# Substitutions in a minibinder against a NIPSNAP family protein

The target is a NIPSNAP family protein from Bacteroidota.

Target sequence: MKKINFFIVNLFFISSLSAQTMVFNVVEVKAKDFAQSDMVEAYETCCGDMKPNKGGFGIESIGKGSDNGMTHRLVWFWEIGEDLWEGTDIQDKAPLWWNQMNNSIDEWGESYSGRTLSRQKGTNDEYKLTHIWDIIIDDPNQFKDAHDKIVKKFKKEFEGRWVAFGTYDINYPNGATHWVGLSGKDENDHIILYDKLQKQPEFIKLISERGKVENVRDYLVEDIKFY

Starting binder sequence: MTKEEIEELLKELGIETDPDEVPVLVLLNEGIVILQMKSGKTKYRFGDNLEKKTPEEAYEEGKITKNQYKQLKAYRDFMRSFNKDLPDDSDVD

Computed backbone of the complex, before any changes:
């Protein structure tokens, strides 16, 4: 009896440790011409030796799909309820970073925040490109159920990739309430994967099970530097 | 910045600070002075007279542009991502 109870408790305990909601904040910017390396230098000078606490921060370039003139995203994310890092002296480093960034930026765009509802952490550093779909969904629970089935069913195809679904909670970009992200090595890798998935009837079926979805915009981002 | 460099700059600007709360960094950018405290609190001065205002007040009064206002909001968000318990910066001394 005790061994059975210990086994059940142990399985429950392991399951309860497997999920963490990430919070993110994004600021879109229009960089000055040829200023990307200066922005990376600002990150290195300020923060290159810091260790995030189970999160990250960095900069992405914006590629195809964006039509608002913004060129980069400043991104930071952390576990809900936690600090991004444990340093006590960021107050004399982070403001210098911001001042250097401002010298490289023509226009500060919109900022927005949200949470992950489902997340597969990327494990392959070659997957620096991410396709983001900004969407409006009618039933978030229905969507999540189908999304999680897709990720599980096609685990082999998604191996090593960052795959996520989440909310916008503060400042809905173009009115989008939710988003989906999928990483790949480059556009060709992404398109090959998508073509492979769309030829499989179970993928089509599970996509249809997400419920009513309105596509607001979709675009590519590429990791320039993350910490 | 060293403590001595900060104190000299504050004297040159004519900015008085609480003896118990000395900034760890002073930034000047296009008519905006940012005083960054060790606690994480940020204090602002605006214009030629270095008026004590919040970014919101400065923007509503036409003292800063929309782009400058967005810059200051993004800075505040970035600082808060470093520490979830950072104090509000609605400081009116």
């Amino acid at each position: 009896m005790k061994k059975i109870n210990f086994f059940i408790v142990n399985l429950f305990f392991i399951s309860s440790l497997s999920a963490q909601t990430m919070v993110f904040n994004v600021v879109e910017v229009k960089a000055k011409d040829f200023a990307q390396s200066d922005m990376v230098e600002a990150y290195e000078t300020c923060c290159g030796d810091m260790k995030p606490n189970k999160g990250g921060f960095g900069i992405e370039s914006i590629g195809k799909g964006s039509d608002n003139g913004m060129t980069h995203r400043l991104v930071w994310f952390w576990e809900i309820g936690e600090d991004l890092w444990e340093g006590t002296d960021i107050q004399d480093k982070a403001p210098l970073w911001w001042n250097q960034m401002n010298n490289s930026i023509d226009e500060w765009g919109e900022s927005y925040s949200g949470r992950t509802l489902s997340r597969q952490k990327g494990t392959n550093d070659e997957y620096k490109l991410t396709h983001i779909w900004d969407i409006i969904i009618d039933d978030p629970n229905q969507f999540k159920d189908a999304h999680d089935k897709i990720v599980k069913k096609f685990k082999k195809e998604f191996e090593g990739r960052w795959v996520a679904f989440g909310t916008y909670d503060i400042n809905y970009p173009n009115g989008a309430t939710h988003w989906v992200g999928l990483s790949g090595k480059d556009e060709n890798d992404h398109i090959i994967l998508y073509d492979k998935l769309q030829k499989q009837p179970e993928f089509i079926k599970l996509i249809s099970e997400r419920g009513k979805v309105e596509n607001v915009r979709d675009y590519l981002v590429e990791d320039i530097k993350f910490y | 910045m060293t403590k001595e460099e900060i104190e000299e700059l504050l004297k040159e600007l004519g900015i008085e600070t609480d003896p118990d709360e000395v900034p760890v960094l002073v930034l000047l950018n296009e008519g905006i002075v940012i005083l960054q405290m060790k606690s994480g609190k940020t204090k602002y001065r605006f214009g030629d007279n270095l008026e004590k205002k919040t970014p919101e007040e400065a923007y509503e009064e036409g003292k800063i542009t929309k782009n400058q206002y967005k810059q200051l909001k993004a800075y505040r968000d970035f600082m808060r991502s470093f520490n979830k318990d950072l104090p509000d910066d609605s400081d009116v001394d």

All structures and binding changes described here are computed predictions, not laboratory measurements.

## Lys38Arg/Tyr75Trp

The starting binder is our first template, the design on which substitutions are made and against which they are judged. Its Tyr75, in helix 3, packs against target Pro95 and Trp98, while loop residue Lys38 grazes target Gln91. Checked in silico, Lys38Arg/Tyr75Trp looks like a downgrade, and the template stays. No reliable pose emerges. The larger indole may crowd the site, but the two substitutions cannot be separated.

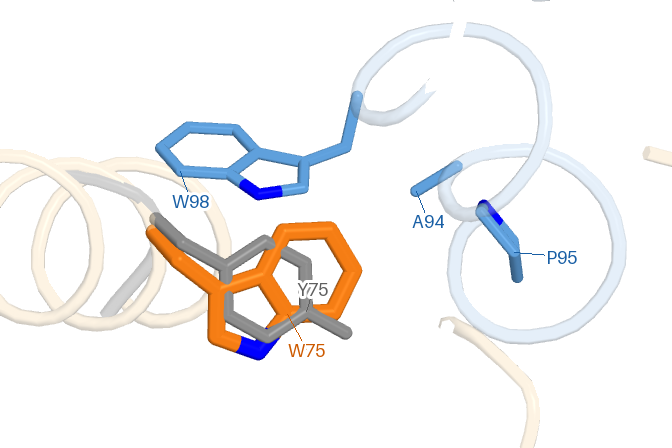
Tyr75Trp beside target Ala94, Pro95 and Trp98, with the old side chain gray, the new one orange and target residues blue. Only one of the repeated predictions is pictured each time, with dashes for its possible hydrogen bonds; the text counts only contacts that most of the models share.

## Leu25Phe/Tyr75Ala

Binder Leu25, in strand 1, rests on target Pro95 and Leu96, and Tyr75 meets Pro95 and Trp98. With Leu25Phe/Tyr75Ala, the binder ends up binding worse in the prediction, so both are dropped. The pose is again uncertain. Alanine removes a ring that covered nonpolar surface, a plausible cost, though the bulkier Phe25 could also contribute.

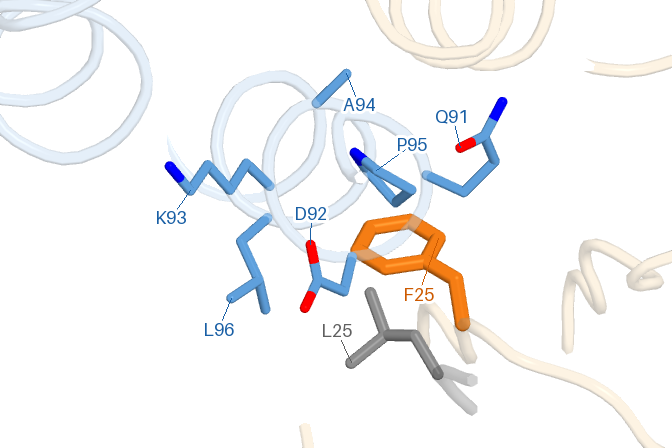
Leu25Phe, laid onto the earlier pose, near target residues Gln91 through Leu96.

## Leu86Lys

Binder Leu86 sits in a loop and only brushes target Gln91. Leu86Lys has a roughly neutral influence on predicted binding and is not kept. The lysine finds no steady partner, and small contact gains and losses appear elsewhere. A position this peripheral can probably leave a charge in solvent.

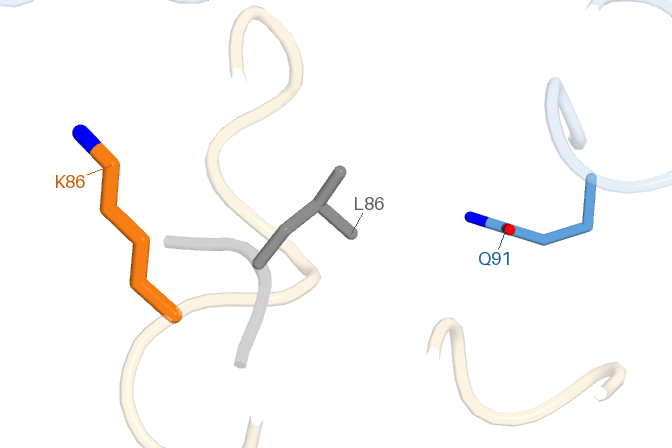
Leu86Lys near target Gln91.

## Lys70Glu/Phe78Trp/Phe82Leu

All three positions lie in binder helix 3. Lys70 packs on target Trp108 and forms a salt bridge with Glu110. Phe78 nestles among target Trp76, Ala94, Trp97 and Trp98, and Phe82 meets Trp85, Ile90 and Ala94.

Our calculations indicate that Lys70Glu/Phe78Trp/Phe82Leu strongly disfavors complex formation, and the template stands. No dependable pose results. Placing a negative charge near target Glu110 or resizing either hydrophobic side chain could be responsible.

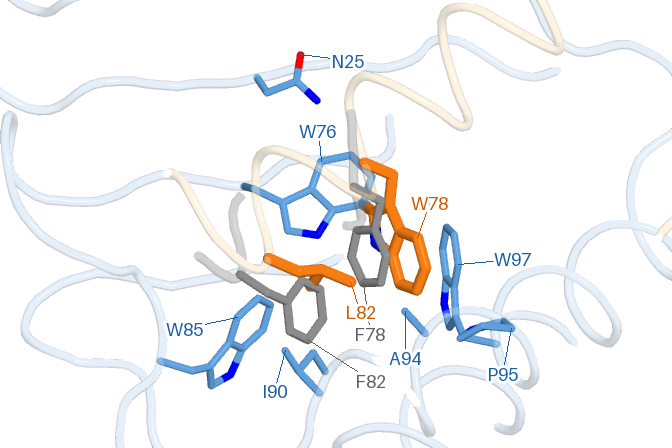
Phe78Trp and Phe82Leu among target residues including Trp76, Trp85, Ile90 and Trp97.

## Leu28Phe/Gln71Met

Binder Leu28, in strand 1, has no steady target contact, while Gln71, in helix 3, lies against target Asn102 and Trp108. The sequence containing Leu28Phe/Gln71Met is predicted to bind more tightly and becomes the template.

Phe28 now packs on target Trp98, Asn99 and Asn102. Met71 lies against Trp98 and Trp108 and makes a backbone hydrogen bond to Trp98. An aromatic ring and a flexible thioether both suit tryptophan faces, so better nonpolar packing is the likely reason, with the credit shared in unknown proportion.

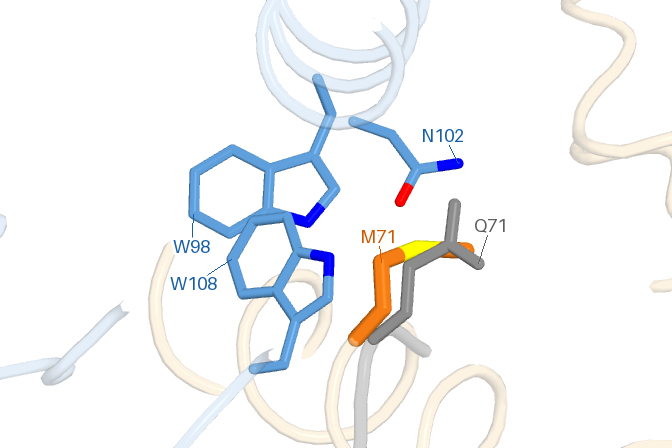
Gln71Met with target Trp98, Asn102 and Trp108.

## Lys38Ala/Tyr75Met

In this template, binder Lys38 forms a salt bridge with target Asp92, and Tyr75 covers Ala94, Pro95 and Trp98. Lys38Ala/Tyr75Met probably leaves the binder holding the target much less tightly, according to the model, and is discarded. The candidate has no trustworthy pose. It gives up both a charge and a flat ring, and either might matter.

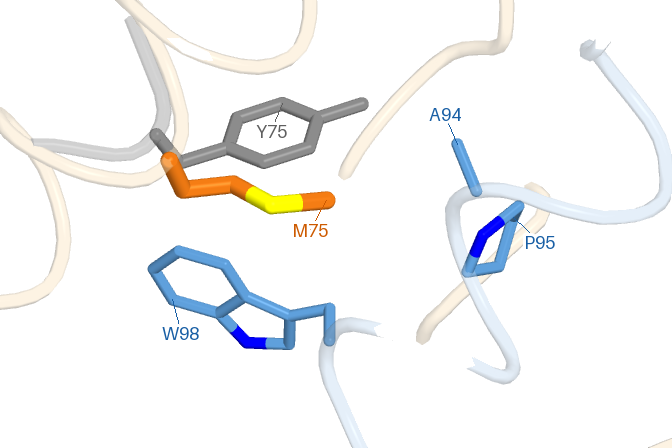
Tyr75Met beside target Ala94, Pro95 and Trp98.

## Asn29Met/Asp77Lys

Binder Asn29, in strand 1, hydrogen bonds to target Asn102. Asp77, in helix 3, lightly touches target Asn25, Trp76 and Ser111. Tested in silico, Asn29Met/Asp77Lys looks like a large downgrade and is set aside.

Met29 packs on target Asn99, and Lys77 packs on Asn25 and hydrogen bonds to Ser113. These new contacts apparently fail to compensate. Losing the amide pairing with Asn102 is one possible cause, and the charge reversal is another.

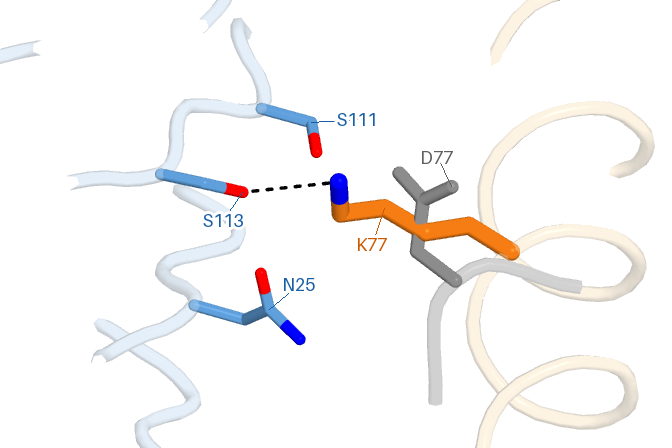
Asp77Lys near target Asn25, Ser111 and Ser113.

## Lys70Ser/Phe82Tyr

Binder Lys70 runs along target Trp108 and Gly109 to pair with Glu110, while Phe82 rests on Trp85 and Ile90. As for Lys70Ser/Phe82Tyr, predicted binding ends up far worse, leaving the template unchanged. No pose is convincing. Serine offers little packing surface, and tyrosine brings a hydroxyl to a nonpolar patch, but we cannot tell which matters more.

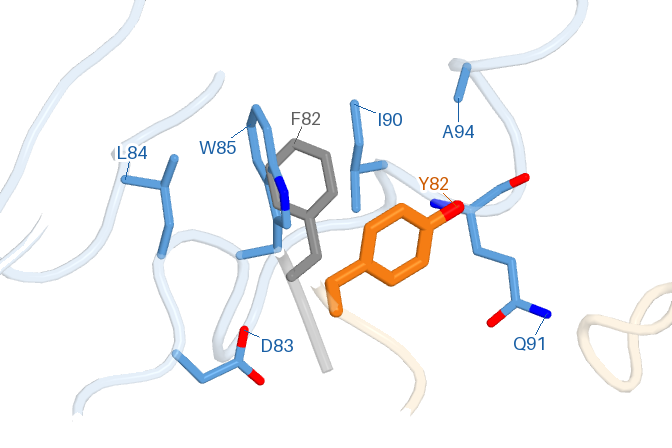
Phe82Tyr among target residues including Trp85, Ile90 and Ala94.

## Glu21Lys/Gln36Leu/Lys70Asn

Binder Glu21 is a loop residue without a steady target partner. Gln36, in strand 2, packs on target Gln91 and Pro95, and Lys70 still contacts Trp108, Gly109 and Glu110. Glu21Lys/Gln36Leu/Lys70Asn favors binding in the prediction, and all three enter the template.

Asn70 gives up the salt bridge but hydrogen bonds to the backbone of target Trp108 while packing on that residue. A short amide anchored to the main chain may be worth more than a flexible, exposed ion pair. Neither Lys21 nor Leu36 makes steady target contact, although indirect effects remain possible, as binder Lys38 and Leu86 now pack on target Gln91.

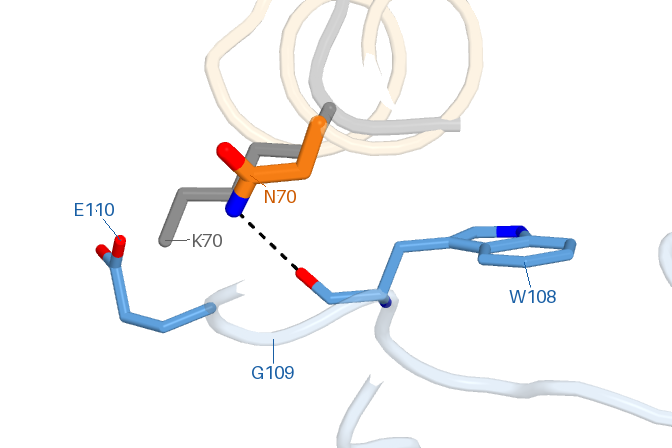
Lys70Asn beside target Trp108, Gly109 and Glu110.

## Phe78Leu/Asp85Tyr

Binder Phe78 fills a pocket lined by target Phe57, Trp76, Trp85, Ile90, Ala94, Trp97 and Trp98. Loop residue Asp85 just reaches target Gln91. The calculations indicate that Phe78Leu/Asp85Tyr heavily disfavors the complex, so neither is retained.

Leu78 keeps only target Trp76, Trp97 and Trp98, while Tyr85 skims Thr88 and Gln91. An underfilled aromatic pocket is the likeliest explanation, though the leucine is not tested alone.

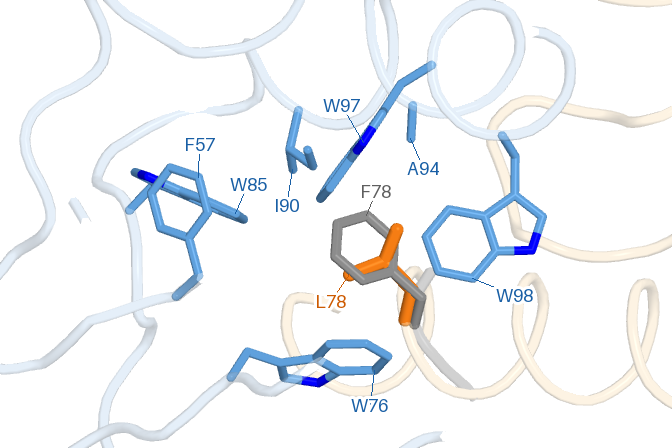
Phe78Leu among target Phe57, Trp76, Trp85, Ile90, Ala94, Trp97 and Trp98.

## Lys38Ser

Binder Lys38 packs on target Gln91 and pairs with Asp92. The sequence containing Lys38Ser is predicted to bind more loosely, so lysine stays. Serine, short and uncharged, makes no steady target contact. This single substitution suggests that a positive charge reaching target Asp92 is useful.

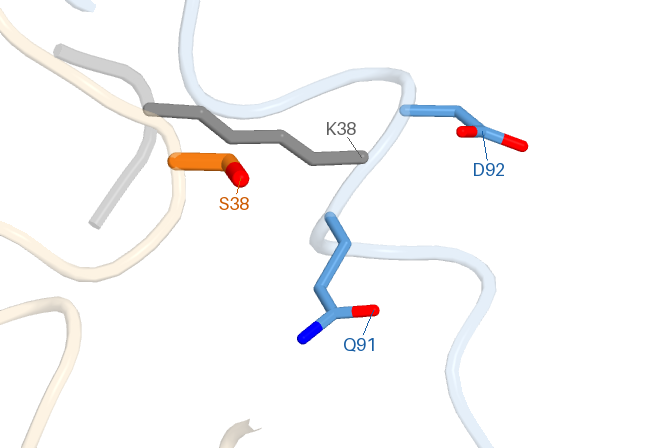
Lys38Ser near target Gln91 and Asp92.

## Tyr75Phe

Binder Tyr75 packs on target Trp98 in this template. Tyr75Phe probably leaves the binder less tightly bound, by the model's estimate, and is not adopted.

Phe75 still meets target Trp98, but the pose shifts. Binder Val24 leaves target Pro95 and Lys38 loses Gln91 and Asp92, while other contacts form. The hydroxyl may help set the binding geometry, although its own contacts do not show how.

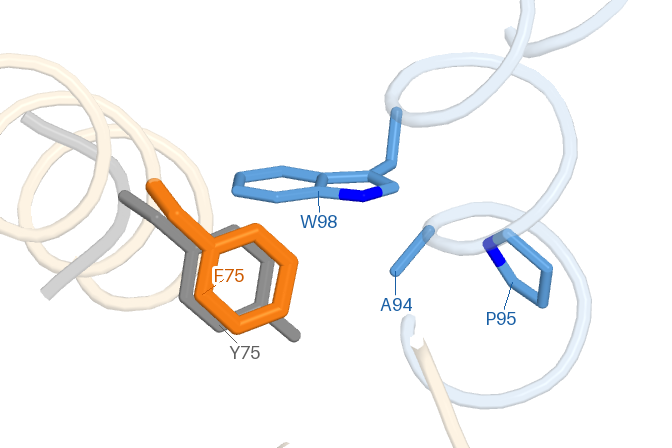
Tyr75Phe beside target Ala94, Pro95 and Trp98.

## Asn70Lys/Leu86Met

Binder Asn70 packs on target Trp108 and hydrogen bonds to its backbone, and Leu86 now rests on target Gln91. Checked in silico, Asn70Lys/Leu86Met looks like a step down, and the template holds.

Lys70 regains the salt bridge with target Glu110 but lacks the backbone hydrogen bond, and binder Ala74 slips off target Trp98. Since Met86 preserves the Gln91 contact, the result supports, without proving, a preference for asparagine at 70.

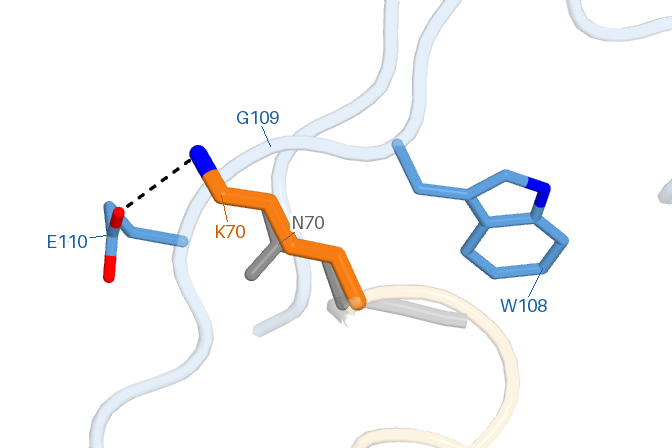
Asn70Lys beside target Trp108, Gly109 and Glu110.

## Val24Ile/Asn70Val/Pro87Asn

Binder Val24, in strand 1, sits on target Pro95, Asn70 holds the Trp108 backbone, and loop residue Pro87 grazes Gln91. With Val24Ile/Asn70Val/Pro87Asn, the binder ends up binding far worse in the model, and none is carried forward.

Ile24 keeps target Pro95, while Asn87 has no steady partner. Val70 packs on Trp108, but its side chain cannot hydrogen bond, and β-branching suits helices poorly. Binder Lys38 also loses target Gln91 and Asp92, so several losses may combine.

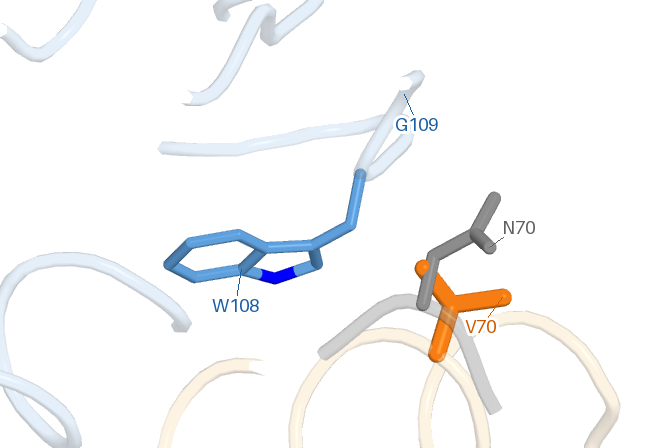
Asn70Val beside target Trp108 and Gly109.

## Leu25Met/Lys38Val

Binder Leu25 now packs on target Asn99, while Lys38 engages Gln91 and Asp92. Leu25Met/Lys38Val strongly disfavors predicted binding and is dropped. Met25 retains the Asn99 contact, but Val38 scarcely reaches Asp92. The missing salt bridge is the natural suspect, in agreement with Lys38Ser, although methionine may add to the cost.

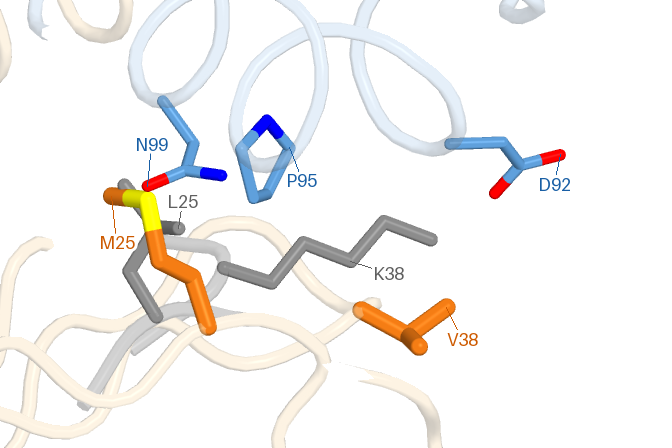
Lys38Val and Leu25Met with target Asp92, Pro95 and Asn99, the old binder laid onto the new pose.

## Pro23Lys

Binder Pro23, in strand 1, has no steady contact with the target. Our calculations indicate that Pro23Lys favors complex formation, making this candidate the template.

Lys23 packs against target Asp92 and forms a salt bridge with it, while binder Lys38 lets go of Gln91 and Asp92. Binder Val26 gains target Pro95 and Leu96, and Phe28 gains Trp98. Supplying the charge from position 23, or removing a proline from the strand, may seat that strand better on the target helix.

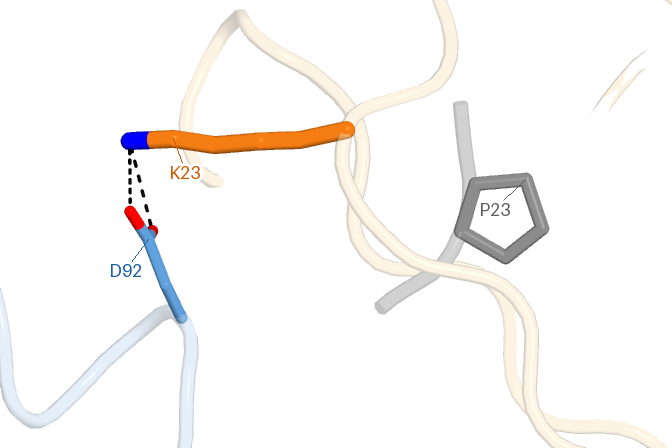
Pro23Lys with target Asp92, the old binder laid onto the new pose.

## Asn83Gln

Binder Asn83, in the loop after helix 3, makes glancing contact with target Asp83. The sequence containing Asn83Gln is predicted to bind about as tightly as the template, which stays. The longer amide packs on target Gln91 and hydrogen bonds to it. At an exposed edge, such a bond may merely replace one with water.

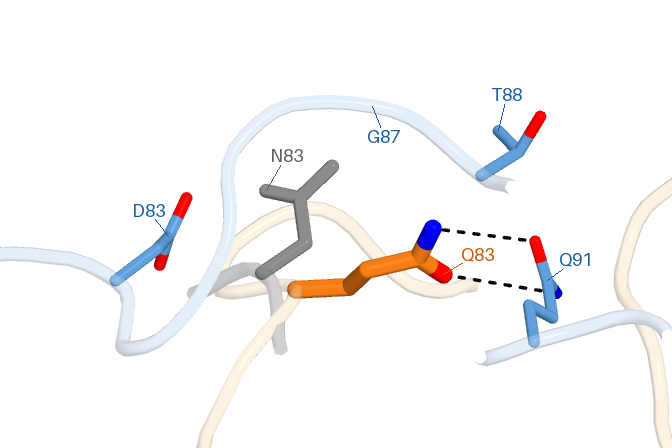
Asn83Gln near target Asp83, Gly87, Thr88 and Gln91.

## Ser81Gln/Asn83Glu

Binder Ser81, in helix 3, hydrogen bonds to target Trp76, packs on Trp78 and shares a backbone hydrogen bond with Leu84. Binder Asn83 again barely meets target Asp83. Ser81Gln/Asn83Glu probably leaves the binder more tightly bound, according to the model, and both are kept.

Their own contacts do not explain this, since Gln81 only brushes target Trp85 and Glu83 has no steady partner. The benefit may come from resettling of the interface. Binder Asn29 gains a hydrogen bond to target Asn102, Leu36 packs on Gln91, and the Gly40 backbone bonds to Gln91, although Met71 loses Trp98 and Ala74 loses Trp108.

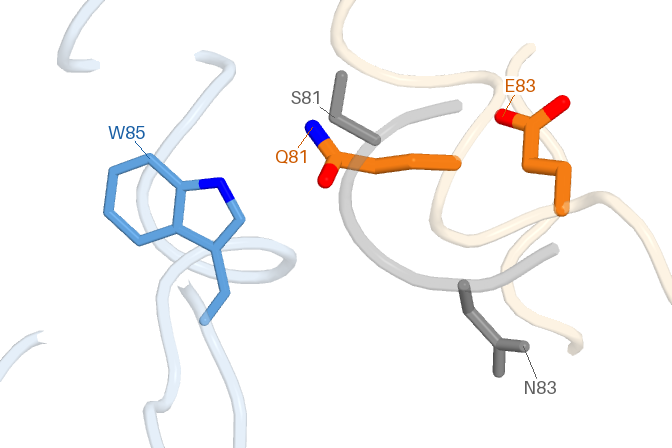
Ser81Gln and Asn83Glu with target Trp85, the old binder laid onto the new pose.

## The resulting design

The best design overall carries Glu21Lys/Pro23Lys/Leu28Phe/Gln36Leu/Lys70Asn/Gln71Met/Ser81Gln/Asn83Glu. It is predicted to bind far better than the starting binder, with a confidently modelled interface.

Final binder sequence: MTKEEIEELLKELGIETDPDKVKVLVLFNEGIVILLMKSGKTKYRFGDNLEKKTPEEAYEEGKITKNQYNMLKAYRDFMRQFEKDLPDDSDVD

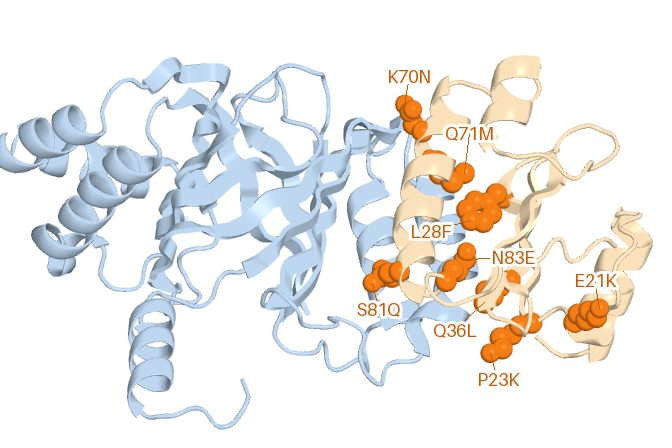
The whole final complex, with the target pale blue, the binder pale orange and side chains that differ from the start as orange spheres.

## What the target wants from a binder

The predictions favor a nonpolar core supplied by binder helix 3. Phe78 fills the target's tryptophan-rich pocket, Phe82 covers Trp85 and Ile90, Tyr75 lies on Pro95 and Trp98, and Met71 meets Asn102 and Trp108. From strand 1, Val24, Val26 and Phe28 pack along the target helix between Pro95 and Asn99.

Around this core, the predictions favor well-placed polar groups. Binder Asn67 and Asn70 bond to the target backbone at Trp108, and Asn29 pairs with target Asn102. A lysine should reach target Asp92, with position 23 preferred over relying on 38 alone.

The modelled results argue against replacing Tyr75, even with phenylalanine, and against leaving target Asp92 without a positive partner. They also discourage altering Phe78 or Phe82 or giving up Asn70, though that evidence comes from combined substitutions. Binder loop positions 83 and 86 appear more tolerant, but an extra contact at this rim need not improve predicted binding.